Designing a nanobody against a Hyalangium DUF5666 domain-containing protein

The target was a DUF5666 domain-containing protein from Hyalangium: MGTLGLVSMPALAQEPPAEVRSLREVSGPITAVNLRGGTVTVELEQANERVELRVDGDTTIFLPGRTGHLADLKAGQRVRAAYEPRERIWVAQWIELLEP

The starting nanobody was: QVQLVESGGGLVQAGGSLRLSCAASGFTGSIAPAYWYRQAPGKEREWVAAISFSGDATRYADSVKGRFTISRDNAKNTVYLQMNSLKPEDTAVYYCNVHIRVGVGLIESYWGQGTQVTVSA

Predicted starting complex, target first:
């Protein structure tokens, strides 16, 4: 499994100066998990919005005491997630399962 | 303004150990998830390890599993990479990547300048 979805930087002998990238953080219950499509949908707390996030091989899924995969997430679970809002499909950088 | 200070790199013989540190300052609040990456000459940067906000969940690249340990001290806003049983193929510049919550719904992802690790046969 490759490192697809990582920041594509040219091969450099030296790291560029500290670089800042802005991500959005959302939290709320999962309303859908699409294993075939590789997505998870999160409902924003007390908002009338849902955010569909792409989960790929570079997405880190944090579970209590371990990391996991999309298949470990289920509708109804509460999560916190960070994503880059730059295209029509927002790719999660990480998803953290919150305690019930 | 956020500053990252990486340290702990150097020259070490194969089989040796090094401990890298990445101290973050210049912000209020705490570091969210953090990562270590590395880049060998002529190769693309590759992910090495990840750690959750609380520090209770970690993940490693297969090439370092069992030899490297990522950890964090949230009171010091510092992330560590303990590298044991080092091999020449671990030679690379190592970078920390930290995510910092800077506002409501807003996270900034910062990269350090890197620290050189050289493992001699």
């Amino acid at each position: 499994m490759g490192t697809l979805g990582l920041v594509s930087m040219p091969a450099l002998a030296q790291e560029p100066p500290a670089e800042v990238r802005s991500l959005r953080e959302v939290s709320g219950p999962i309303t859908a998990v699409n294993l075939r499509g590789g997505t998870v949908t999160v409902e924003l707390e007390q908002a009338n919005e849902r955010v569909e996030l792409r989960v790929d091989g570079d997405t880190t899924i944090f579970l209590p005491g371990r990391t996991g995969h999309l298949a470990d997430l289920k509708a109804g679970q509460r999560v916190r997630a960070a994503y880059e809002p730059r295209e029509r499909i927002w790719v999660a950088q990480w998803i953290e399962l919150l305690e019930p | 303004q956020v500053q990252l200070v990486e340290s702990g790199g150097g020259l070490v013989q194969a089989g040796g150990s090094l401990r890298l540190s990445c101290a973050a300052s210049g912000f209020t609040g705490s570091i969210a998830p953090a990562y270590w990456y590395r880049q060998a000459p002529g190769k693309e940067r590759e992910w090495v390890a990840a750690i959750s906000f609380s520090g209770d969940a970690t993940r490693y690249a297969d090439s370092v599993k069992g030899r490297f340990t990522i950890s964090r001290d949230n009171a010091k806003n510092t992330v560590y990479l303990q590298m044991n049983s080092l091999k020449p193929e671990d030679t690379a510049v190592y970078y920390c990547n930290v995510h910092i919550r800077v506002g409501v719904g807003l996270i900034e992802s910062y990269w350090g300048q890197g620290t050189q690790v050289t493992v001699s046969a």

Residues are numbered sequentially along each chain, without an antibody numbering scheme. All structures and binding effects here are computed estimates that experiments would have to confirm.

The binder's CDR3 ran along the target strand from E19 to E25, pairing with it through backbone hydrogen bonds. Binder I107 lay against target L23, E25 and W94, and binder R101 formed a salt bridge with target E25. In CDR1, P33 rested on target F62 and W94, while CDR2 met target F62 and the loop from G65 to T67.

1. The predicted effect of D56S with A57D was strongly detrimental. In CDR2, D56 had hydrogen-bonded to the backbone of target G65, whereas serine made no lasting contact. D57 took over that bond and still touched target F62, but lost alanine's contact with target R66. Moving the carboxylate along the loop seemed a poor trade.

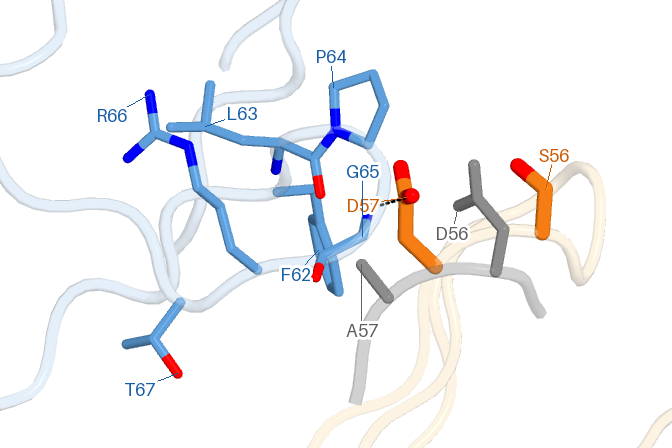
Binder A57D and D56S near target F62, G65 and R66, with old side chains in gray, new ones in orange and target residues in blue. Throughout, dashed lines are the polar contacts of just the one model drawn; the text follows the consensus of the predictions, so the two can differ.

2. With A57T and L106I, predicted engagement was severely impaired. A57 had sat against target F62 and R66, while L106 in CDR3 only grazed the target strand. Both replacements branch close to the backbone and might have been awkward to fit, but the variant could not be placed reliably, leaving the cause open.

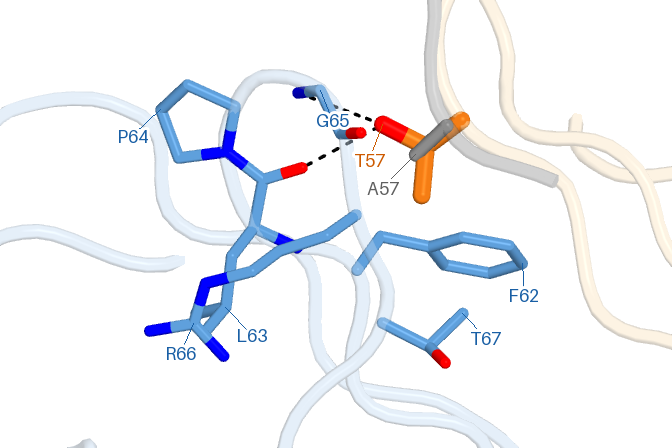
Binder A57T beside target residues F62 to T67.

3. With T58Y and S109E installed, the design was an inferior binder by prediction. Position 58 in CDR2 only brushed target T67 either way. In CDR3, E109 kept serine's contacts with target R21 and added a salt bridge to it, but binder D56 lost its hold on target G65. The new charge pair did not ensure an overall gain.

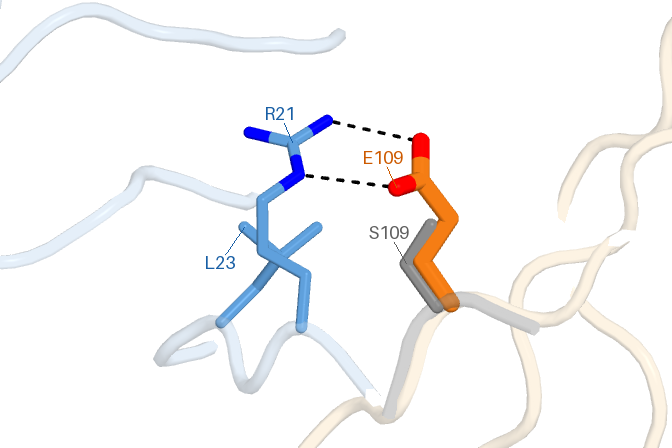
Binder S109E with target R21 and L23.

4. Given Y35F and E108H, the variant was predicted to outperform the starting design. Y35 in CDR1 had made only glancing contacts, whereas phenylalanine settled against target W94, perhaps more easily without a hydroxyl to accommodate. H108 kept glutamate's contact with target V20 and added target S22. Elsewhere, binder R59 gained hydrogen bonds to target G57 and T60. Both mutations were carried forward, their separate contributions unknown.

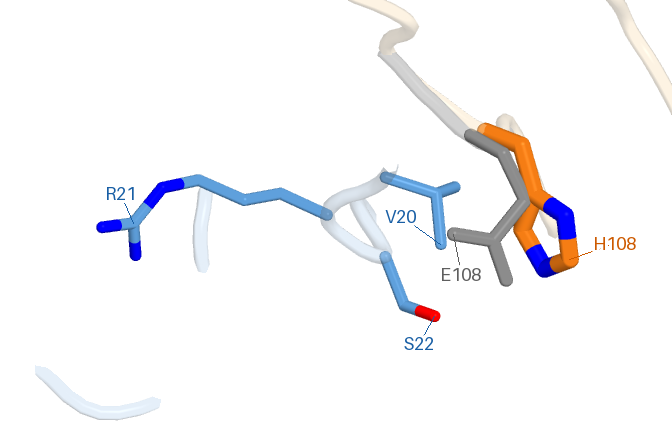
Binder E108H with target V20, R21 and S22.

5. In terms of predicted binding, H99N was an improvement over the best design so far. This CDR3 histidine had hydrogen-bonded to target W94, and asparagine lay against it instead. Binder A32 now also reached target W94, and binder F35 reached target Q93. The smaller side chain may have let its neighbors settle closer, despite contacts lost elsewhere. N99 was kept.

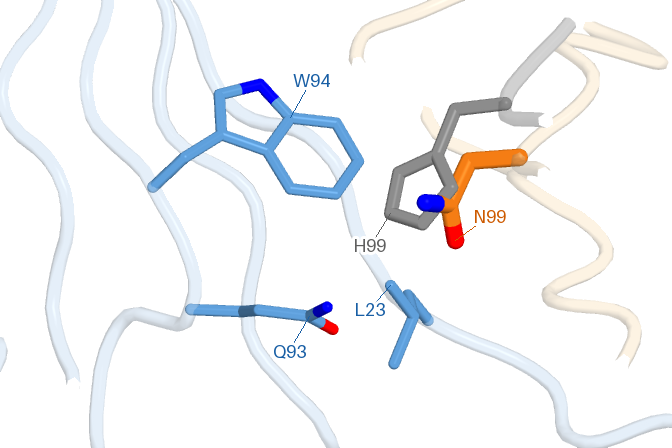
Binder H99N with target L23, Q93 and W94.

6. The predicted grip of the S52Y variant loosened. Serine in CDR2 had touched target F62. Tyrosine did too and extended to target E96, but binder D56 came away from target G65. The ring may have been too bulky for the loop to sit as before.

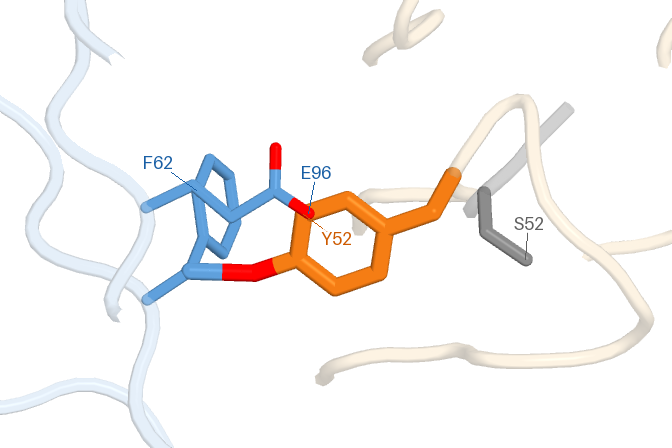
Binder S52Y with target F62 and E96, the old binder laid onto the new pose.

7. The effect of Y110L on computed binding was highly unfavorable. The tyrosine, late in CDR3, had covered target A18 and V20, while leucine reached only V20. Binder A32 and N99 also lost target W94, suggesting that the broad ring helped position more than its immediate surroundings.

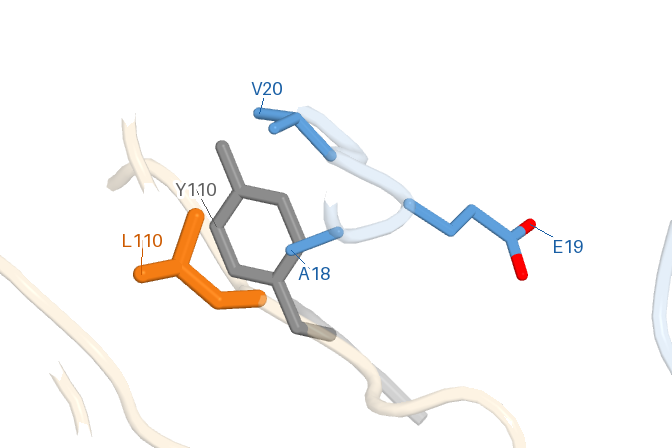
Binder Y110L with target A18, E19 and V20.

8. When the binder took on S54N and A57P, its predicted engagement was enhanced. Position 54 in CDR2 made no stable contact before or after. A57 had by now touched only target R66, whereas proline nestled against target F62, G65, R66 and T67. Its compact ring plausibly filled this niche and stiffened the loop, although it was not tested alone. In the framework, Y37 gained a hydrogen bond to target Q93 and W47 met target D58. Both mutations were kept.

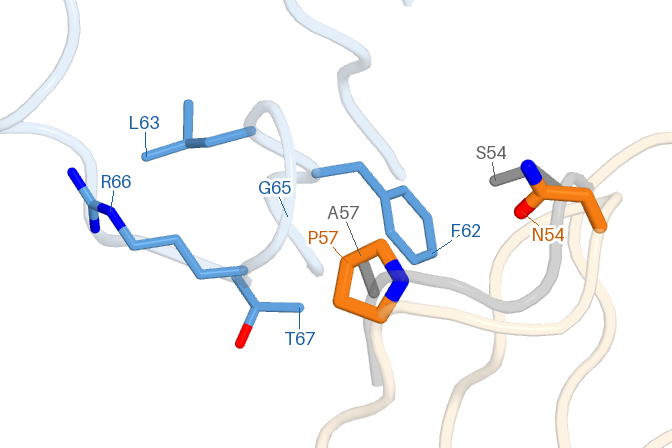
Binder A57P and S54N, with target F62, G65, R66 and T67.

9. With F53Y installed, the design was predicted to be a roughly equivalent binder. Either ring at this CDR2 position only skimmed target E96, so the added hydroxyl apparently had little to do. F53 stayed.

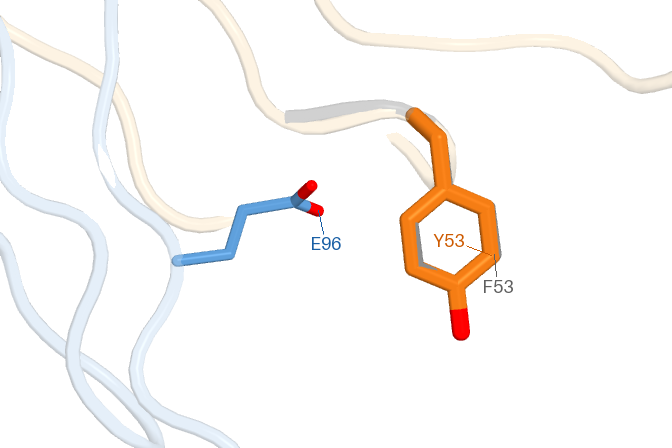
Binder F53Y with target E96.

10. After P57Y and I107Q, the best design so far remained by far the better predicted binder. Y57 kept target F62 but left G65, R66 and T67 for L63, P64 and E96. Q107 kept the backbone bond to target L23 and hydrogen-bonded to target E25, yet lost isoleucine's packing against L23, E25 and W94. The whole binder shifted, perhaps because two snug fits were disturbed at once.

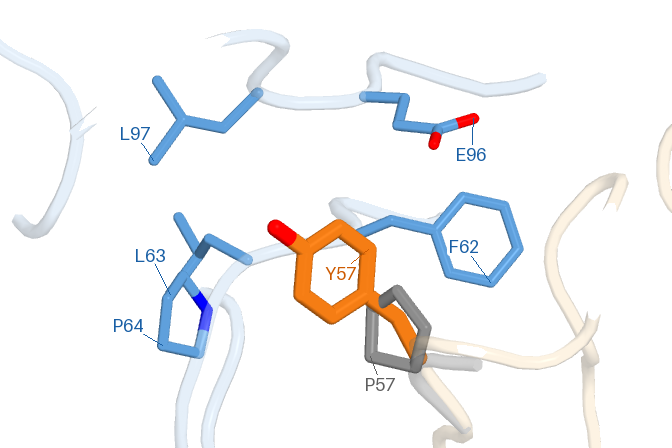
Binder P57Y with target F62, L63, P64 and E96, the old binder laid onto the new pose.

11. N99Y with S109R was a large step backward in predicted binding. Y99 added target Q93 to asparagine's contact with W94, but binder A32 and F35 lost those gained in variant 5. R109 found a salt bridge with target E84 and a hydrogen bond to target Q93, yet lost target L23 and brought positive charge near target R21. Crowding, repulsion or both may have outweighed the additions.

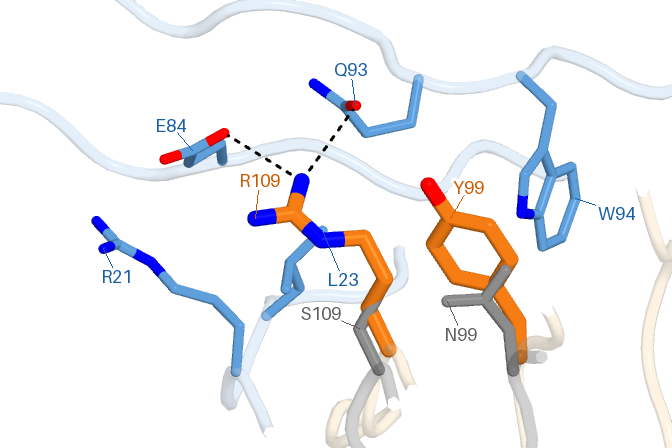
Binder S109R and N99Y with target R21, L23, E84, Q93 and W94.

12. With R101G and L106N, the modelled grip loosened sharply. R101 in CDR3 had formed salt bridges with target E25 and E96, despite the like charge of target R80 nearby, and glycine retained no contact. Position 106 stayed marginal to the interface. Losing the arginine was the likelier cause, though the pairing prevented a firm assignment.

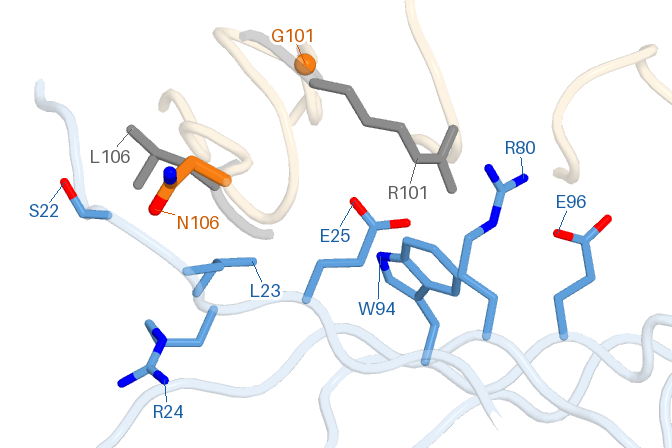
Binder R101G and L106N with target L23, E25, R80 and E96.

13. The predicted effect of S109W was very damaging. Serine had paired with the backbone of target R21 and fitted against R21 and L23. With tryptophan, no trustworthy binding arrangement emerged. As the glutamate and arginine variants had also fared poorly, this site probably had little room for a large side chain.

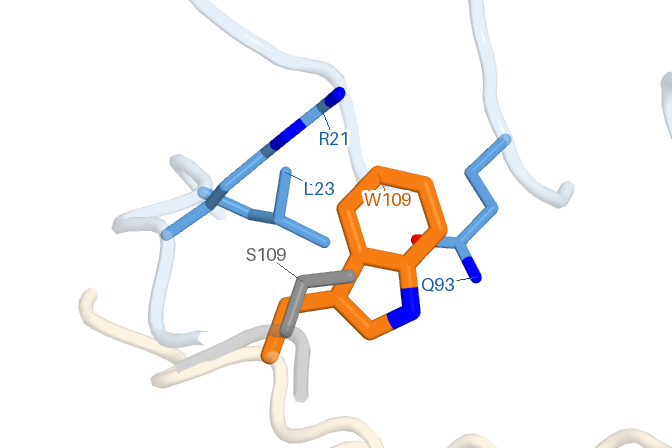
Binder S109W with target R21, L23 and Q93.

14. With P33L, expected engagement was greatly impaired. The CDR1 proline had touched target F62, W94 and E96, while leucine kept only W94, which neighboring binder A32 lost. Proline's shape and backbone constraint seemed to matter more than extra hydrophobic bulk.

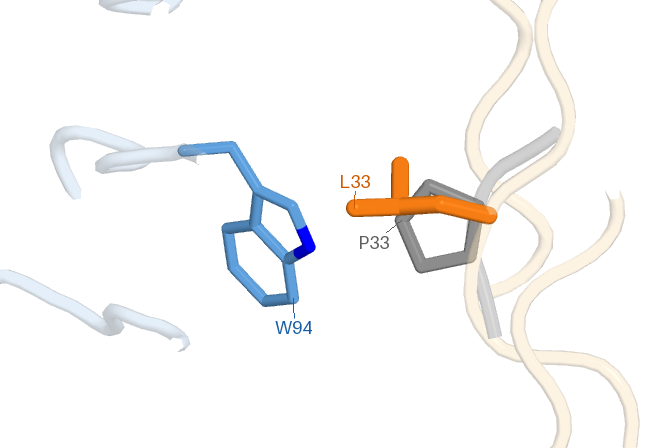
Binder P33L with target W94, the old binder laid onto the new pose.

15. With N99Q and G105N installed, the design was a comparable binder by prediction. Q99 exchanged packing on target W94 for hydrogen bonds to Q93 and W94. N105 kept glycine's backbone pairing with target E25 and added a further bond to that backbone. However, binder A32 lost target W94, and binder R101 lost its salt bridge to target E96. Gains and losses may have cancelled, and neither mutation was kept.

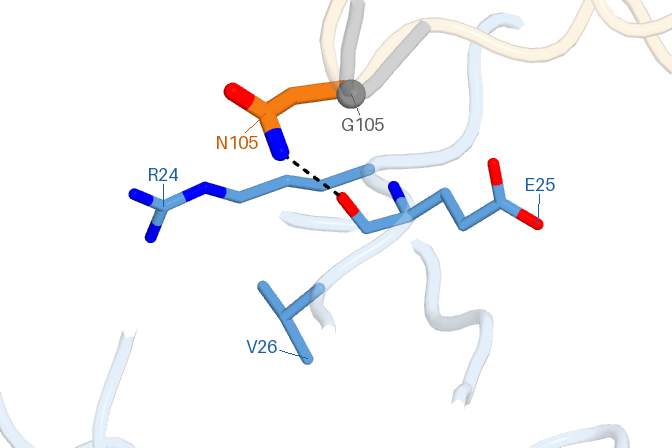
Binder G105N with target R24, E25 and V26.

16. Against I107D, the best design so far was predicted to bind much better. Isoleucine had paired with the backbone of target L23 and packed among L23, E25 and W94. Aspartate held no contact, and the binder adopted a different pose. A carboxylate was probably ill suited to a largely nonpolar spot beside a glutamate.

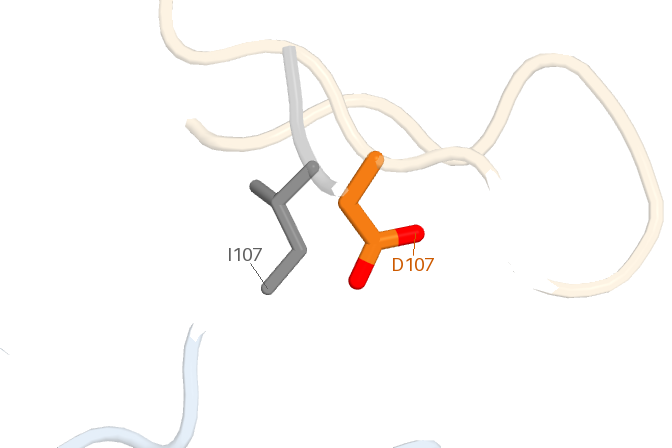
Binder I107D, the old binder laid onto the new pose, with no target residue close enough to draw.

17. F35Y with P57A, restoring two starting residues, was a step backward in computed binding. Y35 hydrogen-bonded to target T60 and kept W94 but lost Q93, while A57 retained only target R66 of proline's contacts. Binder D56 regained target G65, but binder Y37 and W47 lost their hold. This supported keeping F35 and P57 without separating their effects.

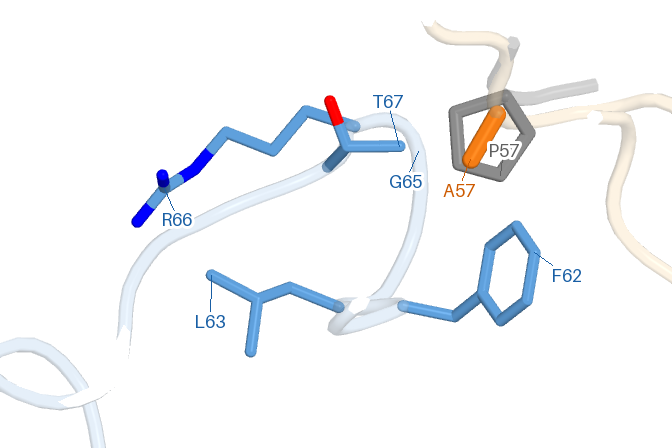
Binder P57A with target F62, G65, R66 and T67.

The best design overall was variant 8, carrying Y35F, S54N, A57P, H99N and E108H. It was predicted to bind far better than the start, with a confidently modelled interface.

Its sequence was: QVQLVESGGGLVQAGGSLRLSCAASGFTGSIAPAFWYRQAPGKEREWVAAISFNGDPTRYADSVKGRFTISRDNAKNTVYLQMNSLKPEDTAVYYCNVNIRVGVGLIHSYWGQGTQVTVSA

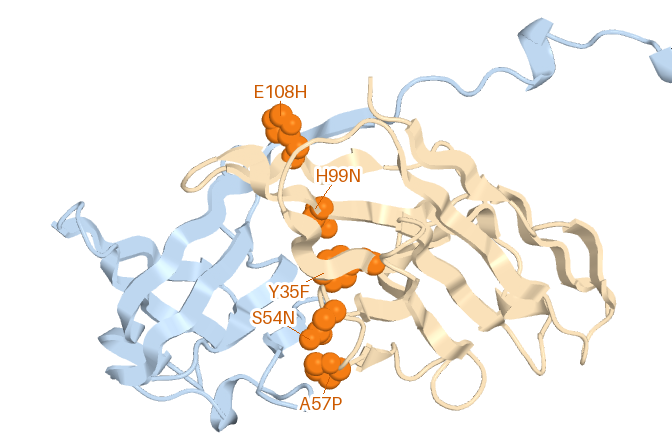
The final complex, with the target in pale blue, the binder in pale orange and side chains differing from the start as orange spheres.

The predictions favored a binder whose CDR3 paired with the target strand from E19 to E25. Along it, they favored nonpolar I107 against target L23 and W94, a small serine at 109, and aromatic Y110 over target A18 and V20. Positive R101 appeared to suit target E25 and E96. Around target F62 and W94, the preferred binder residues were proline at 33, a small side chain at 52 and a modest amide at 99. F35 against target W94 and P57 against the G65 to T67 loop were also favored, though each was only changed alongside another mutation.

The predictions argued against bulk at binder positions 52 and 109, negative charge at 107, and leucine in place of P33 or Y110. Added hydrogen bonds or salt bridges did not reliably help, and were best judged alongside the contacts lost elsewhere.